# Reading a minibinder's interface with PncC, mutation by mutation

The target, the bacterial nicotinamide-nucleotide amidohydrolase PncC: MDIISINAAEIVTSLKQSGMRICCAESCTGGMIAAAITDIAGSSAVFSRGFVTYSNQAKINMLGVKPETLTLYGAVSGQTVSEMASGAITASEDEADFAVAVSGIAGPDGGTVEKPVGLVYICVLKKGEVGQVTRYVFDGDRLSVRTQTVENALKTIGDLI

The starting design, a 63-residue minibinder: MEDREPQYRVIYRDADDREKVLEVYRIEEDGDTLFVILVENGREVWFVYDPDSKRYFEIEPLR

Co-folded model of the target and the binder:
């Protein structure tokens, strides 16, 4: 059993025990977080929806990310990912108690000096509480950046339940 | 090389009504949202305070 499956199983167990639910908002991972959670038998008790917002317009329309946030800070920023997480809880019709949101530059292209390839922001937010964003610069190719994003997103959820 | 030294002290009360103090290197405001940014294990960690989550904050510059 790989680390992603272990982390996902622990999350499902902990959320069940706490009577809580999670949703996700994914950009660079393209649905891989939702897939990891739903691989776990019984995950439907804690997970009903995720949002894949692979464009700025999708972030705005689906999650209510402010156009001004995208203009000022870009899609890959702590500001944007925090609005994605908050928006996911709202878009879940307040069914979710937790949201995880990710936005990053998986590469091989798209990086700058200020925002290099491998830059990923992960936000975990419990409804009504202080959100937590972590900034990573992951090594490796596109798949490795996406996979590390999933691993660290799940780990962070597990640490904060 | 980034400057990792604390620049601010953020004082708040947690869910158990205990006073907590964070020494943070950056604070940013975006509308009604306050971002408190520190470094843990070599990574930036942001605490995100919005109108629904605000918890009795005092912000004191250290320098």

The site centred on a target strand running from G131 to Y136, preceded by a loop (G128 to V130) and flanked by a helix carrying G78, Q79, S82 and E83. The binder laid its fourth strand alongside, with backbone hydrogen bonds from E44, W46 and V48 to the target's R135, V133 and G131, respectively.

Every structure and outcome here was computed, and none was measured. Each round mutated the best binder so far, called the working design, and was compared with it.

## Round 1: W46→M

The binder's W46 sat in the middle of the paired strand, its ring against the target's G78, Q79, Y121 and V133. The predicted outcome of W46→M was a loss of binding. The variant could not be placed reliably on the target, perhaps because a thin, flexible methionine cannot replace a broad ring bridging helix and sheet.

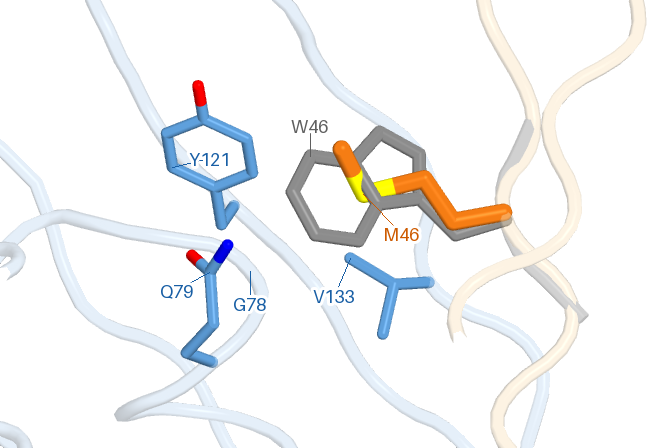
W46→M beside the target's G78, Q79, Y121 and V133, with the old side chain gray, the new one orange and target residues blue. In every panel, a dashed line is a polar contact in that particular model; only those that persist from model to model count as bonds in the text.

## Round 2: E28→N, F35→V and F47→R

E28, on the second strand, hydrogen-bonded to the target's Q79, and F35, on the third, leaned on the same residue. F47 covered the target's V130 and Q132. The binding outlook for the trio was likely very negative. No dependable complex emerged. Shortening both partners of Q79 may have hurt, but the three effects could not be separated.

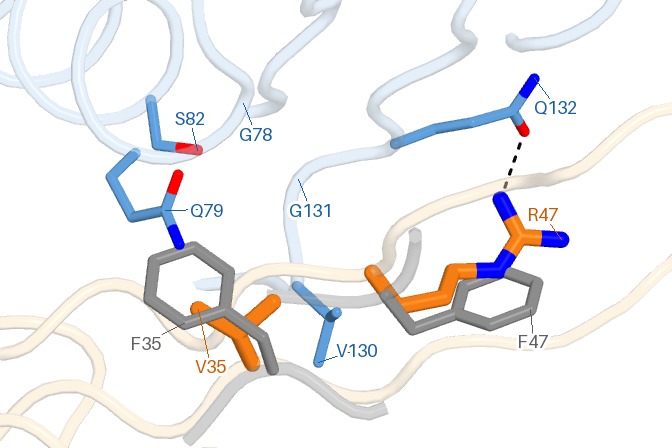
F47→R and F35→V near the target's Q79, S82, V130 and Q132.

## Round 3: Y49→L

Y49, at the far end of the paired strand, rested on the target's V130. Modelled in the complex, the leucine variant seemed a stronger binder, and it became the working design.

L49 kept that contact, while the binder's Y12 gained one with V130 and D30 reached the target's Y73. A smaller, purely nonpolar side chain may have let the binder settle more closely around the valine.

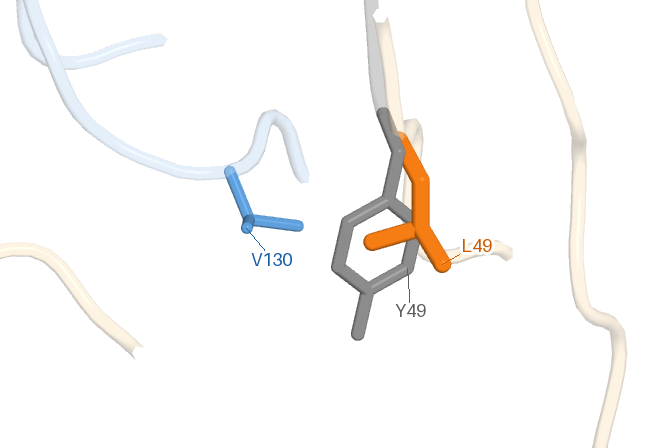
Y49→L next to the target's V130.

## Round 4: E28→P and F35→L

E28 still hydrogen-bonded to the target's Q79, and F35 now touched both Q79 and S82. With these two mutations, the binder was predicted to bind far worse. Its position became uncertain. Proline removes the hydrogen-bonding side chain and suits strands poorly, though the leucine could also have contributed.

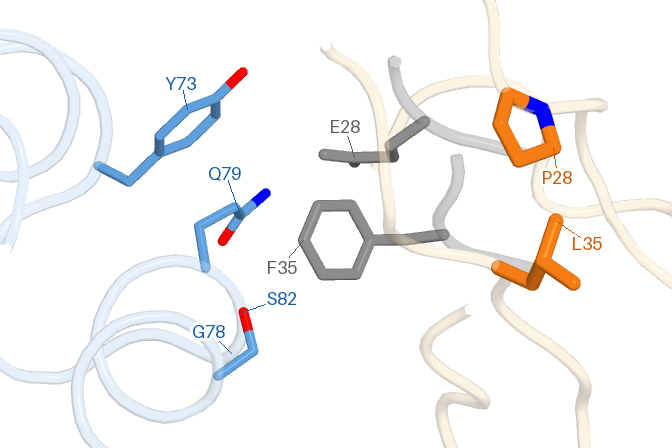
F35→L and E28→P near the target's Y73, G78, Q79 and S82.

## Round 5: E29→R and F35→L

E29, on the second strand, only grazed the target's Y73, while F35 lay against Q79 and S82. Versus the working design, this variant was predicted to be a much weaker binder, with no trustworthy placement. The recurrence of F35→L cast suspicion on losing the ring, although the charge reversal at 29 remained a possible cause.

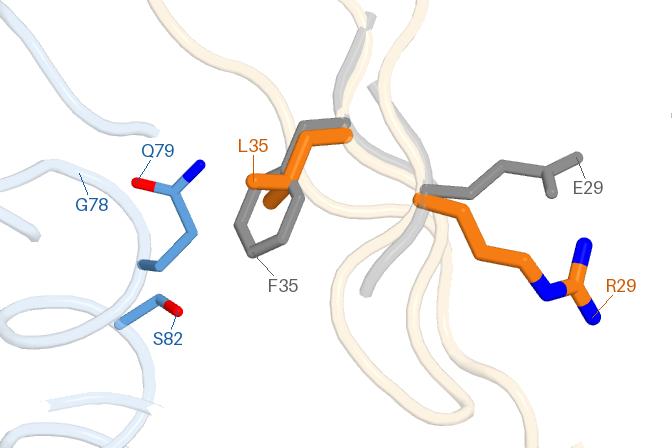
E29→R and F35→L, overlaid on the earlier design's pose, with the target's G78, Q79 and S82.

## Round 6: K20→I

K20, on the second strand, had no lasting contact with the target. The computed outcome of K20→I was essentially no change. Isoleucine also stayed clear of the target, and the binder's A15 lost its contact with the target's E129 at no evident cost. The working design kept its lysine.

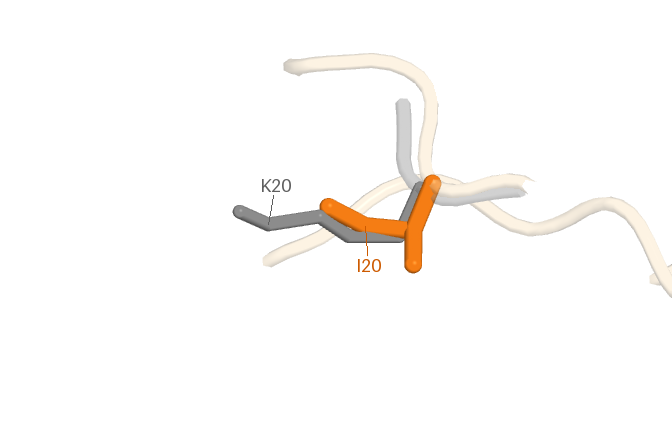
K20→I, with no target residue close enough to draw.

## Round 7: W46→M and R55→S

W46 spanned the target's G78, Q79, Y121 and V133, and R55, on the fifth strand, hydrogen-bonded to the backbone of the target's G128. The predicted outlook for binding was negative.

M46 retained the backbone bond and packing with V133 but lost the other three partners, and S55 made no consistent contact. Since methionine alone had already fared worse, the serine's share was unclear.

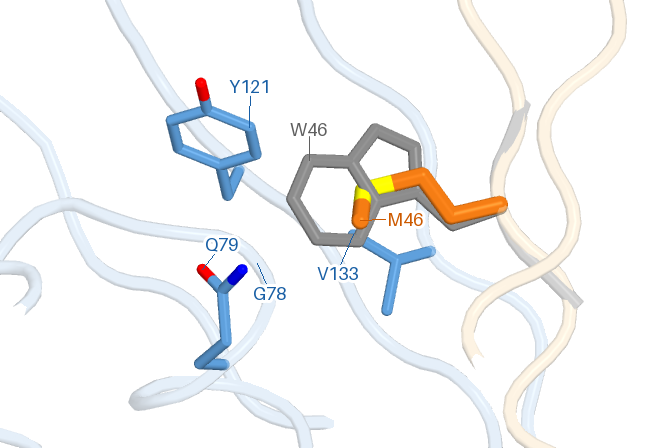
W46→M among the target's G78, Q79, Y121 and V133.

## Round 8: F35→L, L49→W and R55→K

F35 touched the target's Q79 and S82, L49 its V130, and R55 the backbone of its G128. In the model, the triple variant appeared a far weaker binder, and it found no convincing pose. Tryptophan may have crowded a spot where leucine had beaten tyrosine, but F35→L was again present and the lysine could not be judged separately.

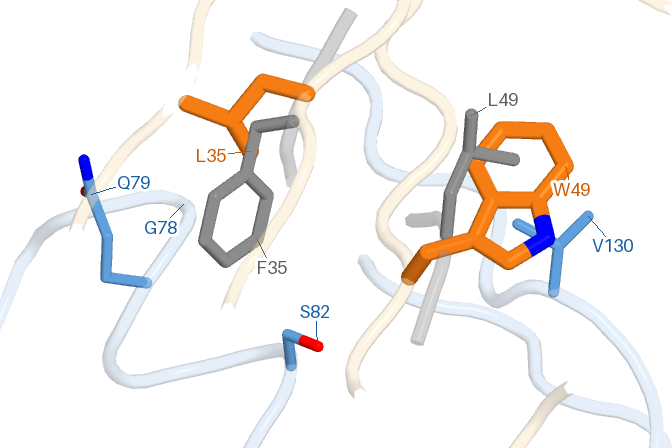
F35→L and L49→W with the target's G78, Q79, S82 and V130.

## Round 9: W46→T

This mutation put a small, branched residue in place of the ring lying on the target's G78, Q79, Y121 and V133. With it, the binder was expected to bind worse. T46 kept only the backbone bond to V133. Threonine suits strands, so the missing side-chain packing was the likelier explanation, as with methionine.

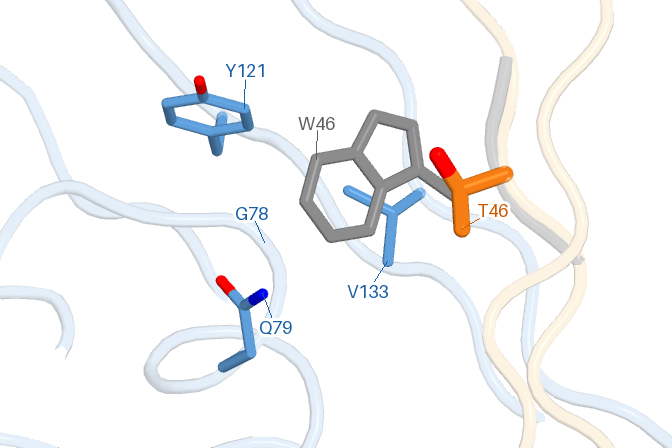
W46→T facing the target's G78, Q79, Y121 and V133.

## Round 10: E44→P, V48→E and L49→N

E44 paired with and lay against the target's R135. V48 paired with its G131 and touched S82, and L49 covered its V130. Against the working design, the variant was probably a far weaker binder, by prediction, and its pose was unresolved.

Each change had a plausible cost: proline lacks the backbone NH used in strand pairing, glutamate brings charge into a packed spot, and asparagine is a polar partner for valine.

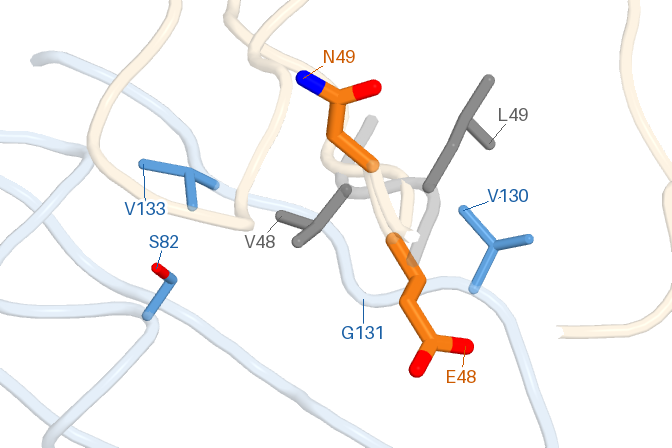
V48→E and L49→N, overlaid on the earlier design's pose, with the target's S82, V130, G131 and V133.

## Round 11: A15→L and E44→P

A15, in a loop, touched the target's E129, while E44 held one end of the strand pairing at the target's R135. The predicted result was a large loss of binding. As with the previous proline at 44, no reliable complex formed. Disrupted pairing would explain both, though the bulkier loop residue could not be cleared.

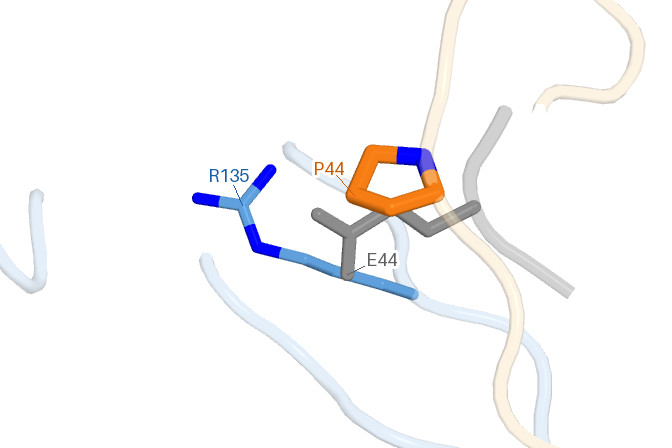
E44→P, overlaid on the earlier design's pose, beside the target's R135.

## Round 12: M1→R and F47→L

M1 had no stable contact at the binder's N-terminus, and F47 lay on the target's V130. The modelled binding outlook was negative.

R1 made no contact either, and L47 still reached V130. However, three binder contacts disappeared: Y12 with V130, A15 with E129 and R55 with G128. Leucine's shape may have shifted the binder against this target loop, but it was not tested alone.

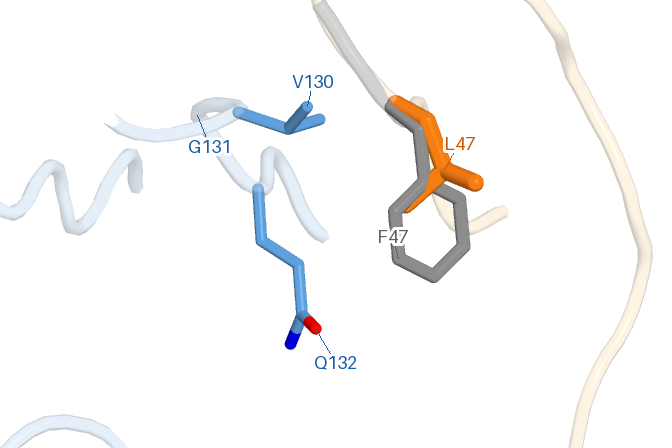
F47→L beside the target's V130, G131 and Q132.

## Round 13: R43→H and D52→E

R43, at the start of the paired strand, lay across the target's T134 and Y136, while D52 sat in a loop without a regular partner. The modelled variant seemed a stronger binder and became the working design.

H43 kept both contacts, and E52 just brushed the target's G128. A compact ring may suit the neighbouring tyrosine, but the contacts changed too little to explain the gain or credit either mutation.

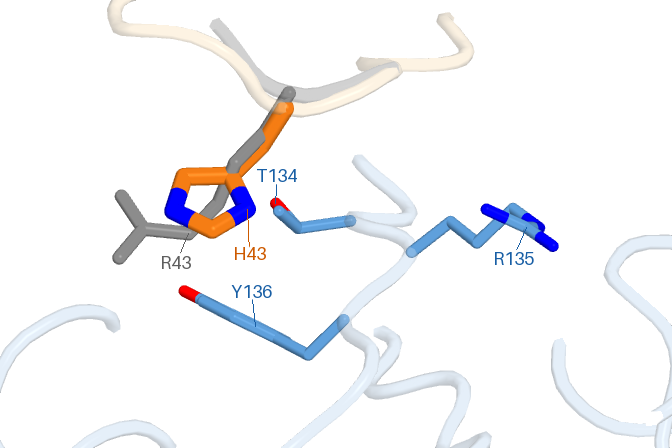
R43→H with the target's T134, R135 and Y136.

## Round 14: D16→H and L62→I

Neither loop residue, D16 or L62, had a persistent target contact. With both mutated, the binder was predicted to bind about equally well. H16 made only glancing contact with the target's E129, and I62 made none. The pair was not kept.

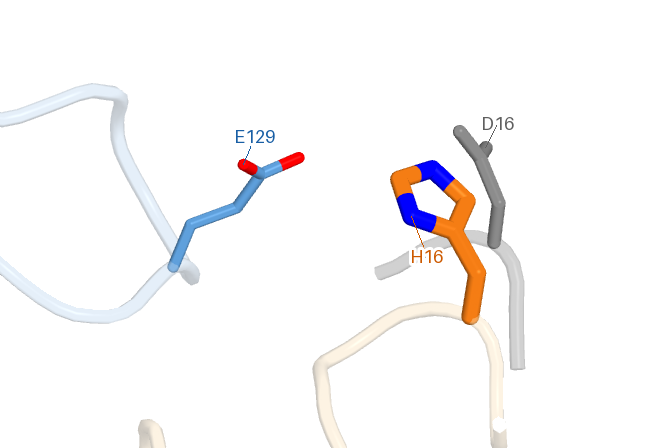
D16→H near the target's E129.

## Round 15: F47→K

F47 lay against the target's V130 and Q132. Versus the working design, the lysine variant was predicted to be about as good a binder.

K47 still packed against V130 and hydrogen-bonded to Q132, its hydrocarbon stem and amine apparently compensating for the ring. A positive charge was therefore tolerable here, despite the poor showing of round 2's arginine-containing trio. Phenylalanine stayed.

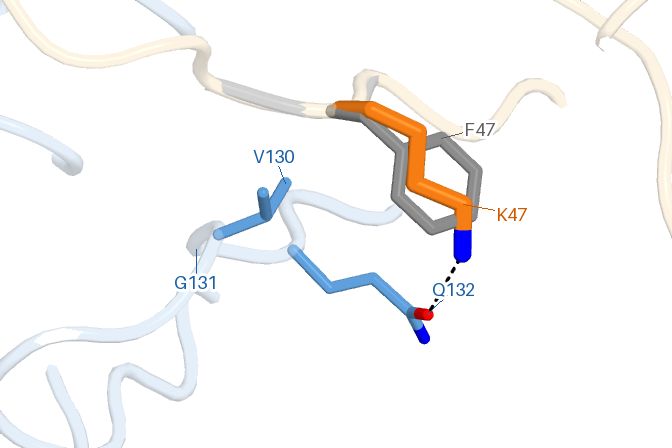
F47→K alongside the target's V130, G131 and Q132.

## Round 16: F35→L and V48→L

F35 touched the target's Q79, and V48 packed against its S82 and G131 while pairing with the G131 backbone. The computed outcome was a large loss of binding.

L35 lost contact, and L48 met Q79 and V133 instead, giving up the backbone bond. The binder's W46 lost Q79 and its Y12 lost V130. Elsewhere, binder D16 formed a salt bridge with target K126, A15 hydrogen-bonded to target E129, and D14 came near that like charge, while D30 left target E83. The binder seemed to have slipped, with the new contacts failing to make up for the old.

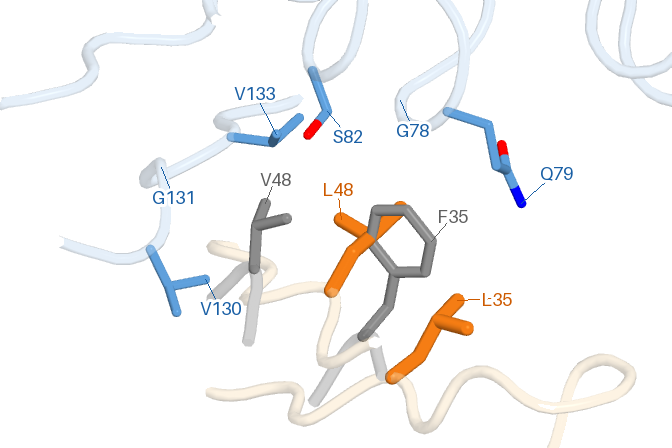
V48→L and F35→L among the target's Q79, S82, G131 and V133.

## Round 17: E2→R, D16→H and F57→I

E2 near the N-terminus, D16 in a loop and F57 on the fifth strand all lacked steady partners on the target. The predicted binding outlook was positive, and all three mutations were kept.

H16 hydrogen-bonded to the target's E129, the binder's A15 lost its contact there, and R2 and I57 made none. Histidine plausibly suits a glutamate better than aspartate does, but the same mutation had brought no gain in round 14, so the other two may have mattered.

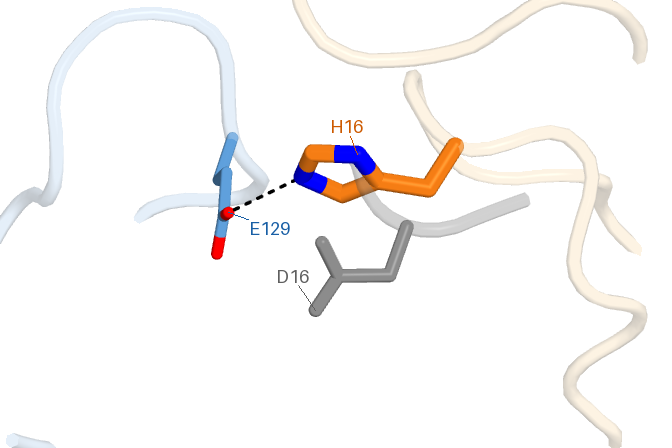
D16→H next to the target's E129.

## The final design

The best design overall: MRDREPQYRVIYRDAHDREKVLEVYRIEEDGDTLFVILVENGHEVWFVLDPESKRYIEIEPLR

It carried E2→R, D16→H, R43→H, Y49→L, D52→E and F57→I. It was predicted to bind far better than the start, with a confidently modelled interface.

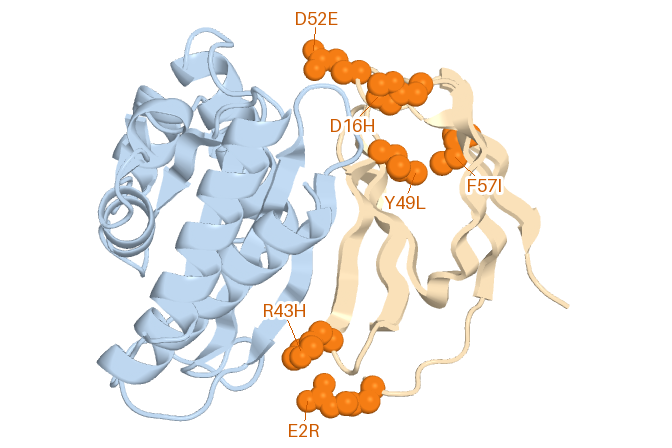
The final complex, with the target pale blue, the binder pale orange and side chains that differ from the start as orange spheres.

## What PncC wants from a binder

The predictions favor a strand paired to the target's R135, V133 and G131 through binder positions 44, 46 and 48. They favor tryptophan at 46 to bridge helix and sheet, and leucine over tyrosine at 49, against the target's V130. Position 47 accepted phenylalanine or lysine. Histidines at 43 and 16, facing the target's Y136 and E129, belonged to improved designs without being shown to cause the gains.

They also favor keeping E28 and F35 on the target's Q79, and valine at 48, though these were only ever changed in combination. The changes to avoid, by prediction, are smaller side chains at 46 and, less certainly, leucine at 35 and proline at 28 or 44.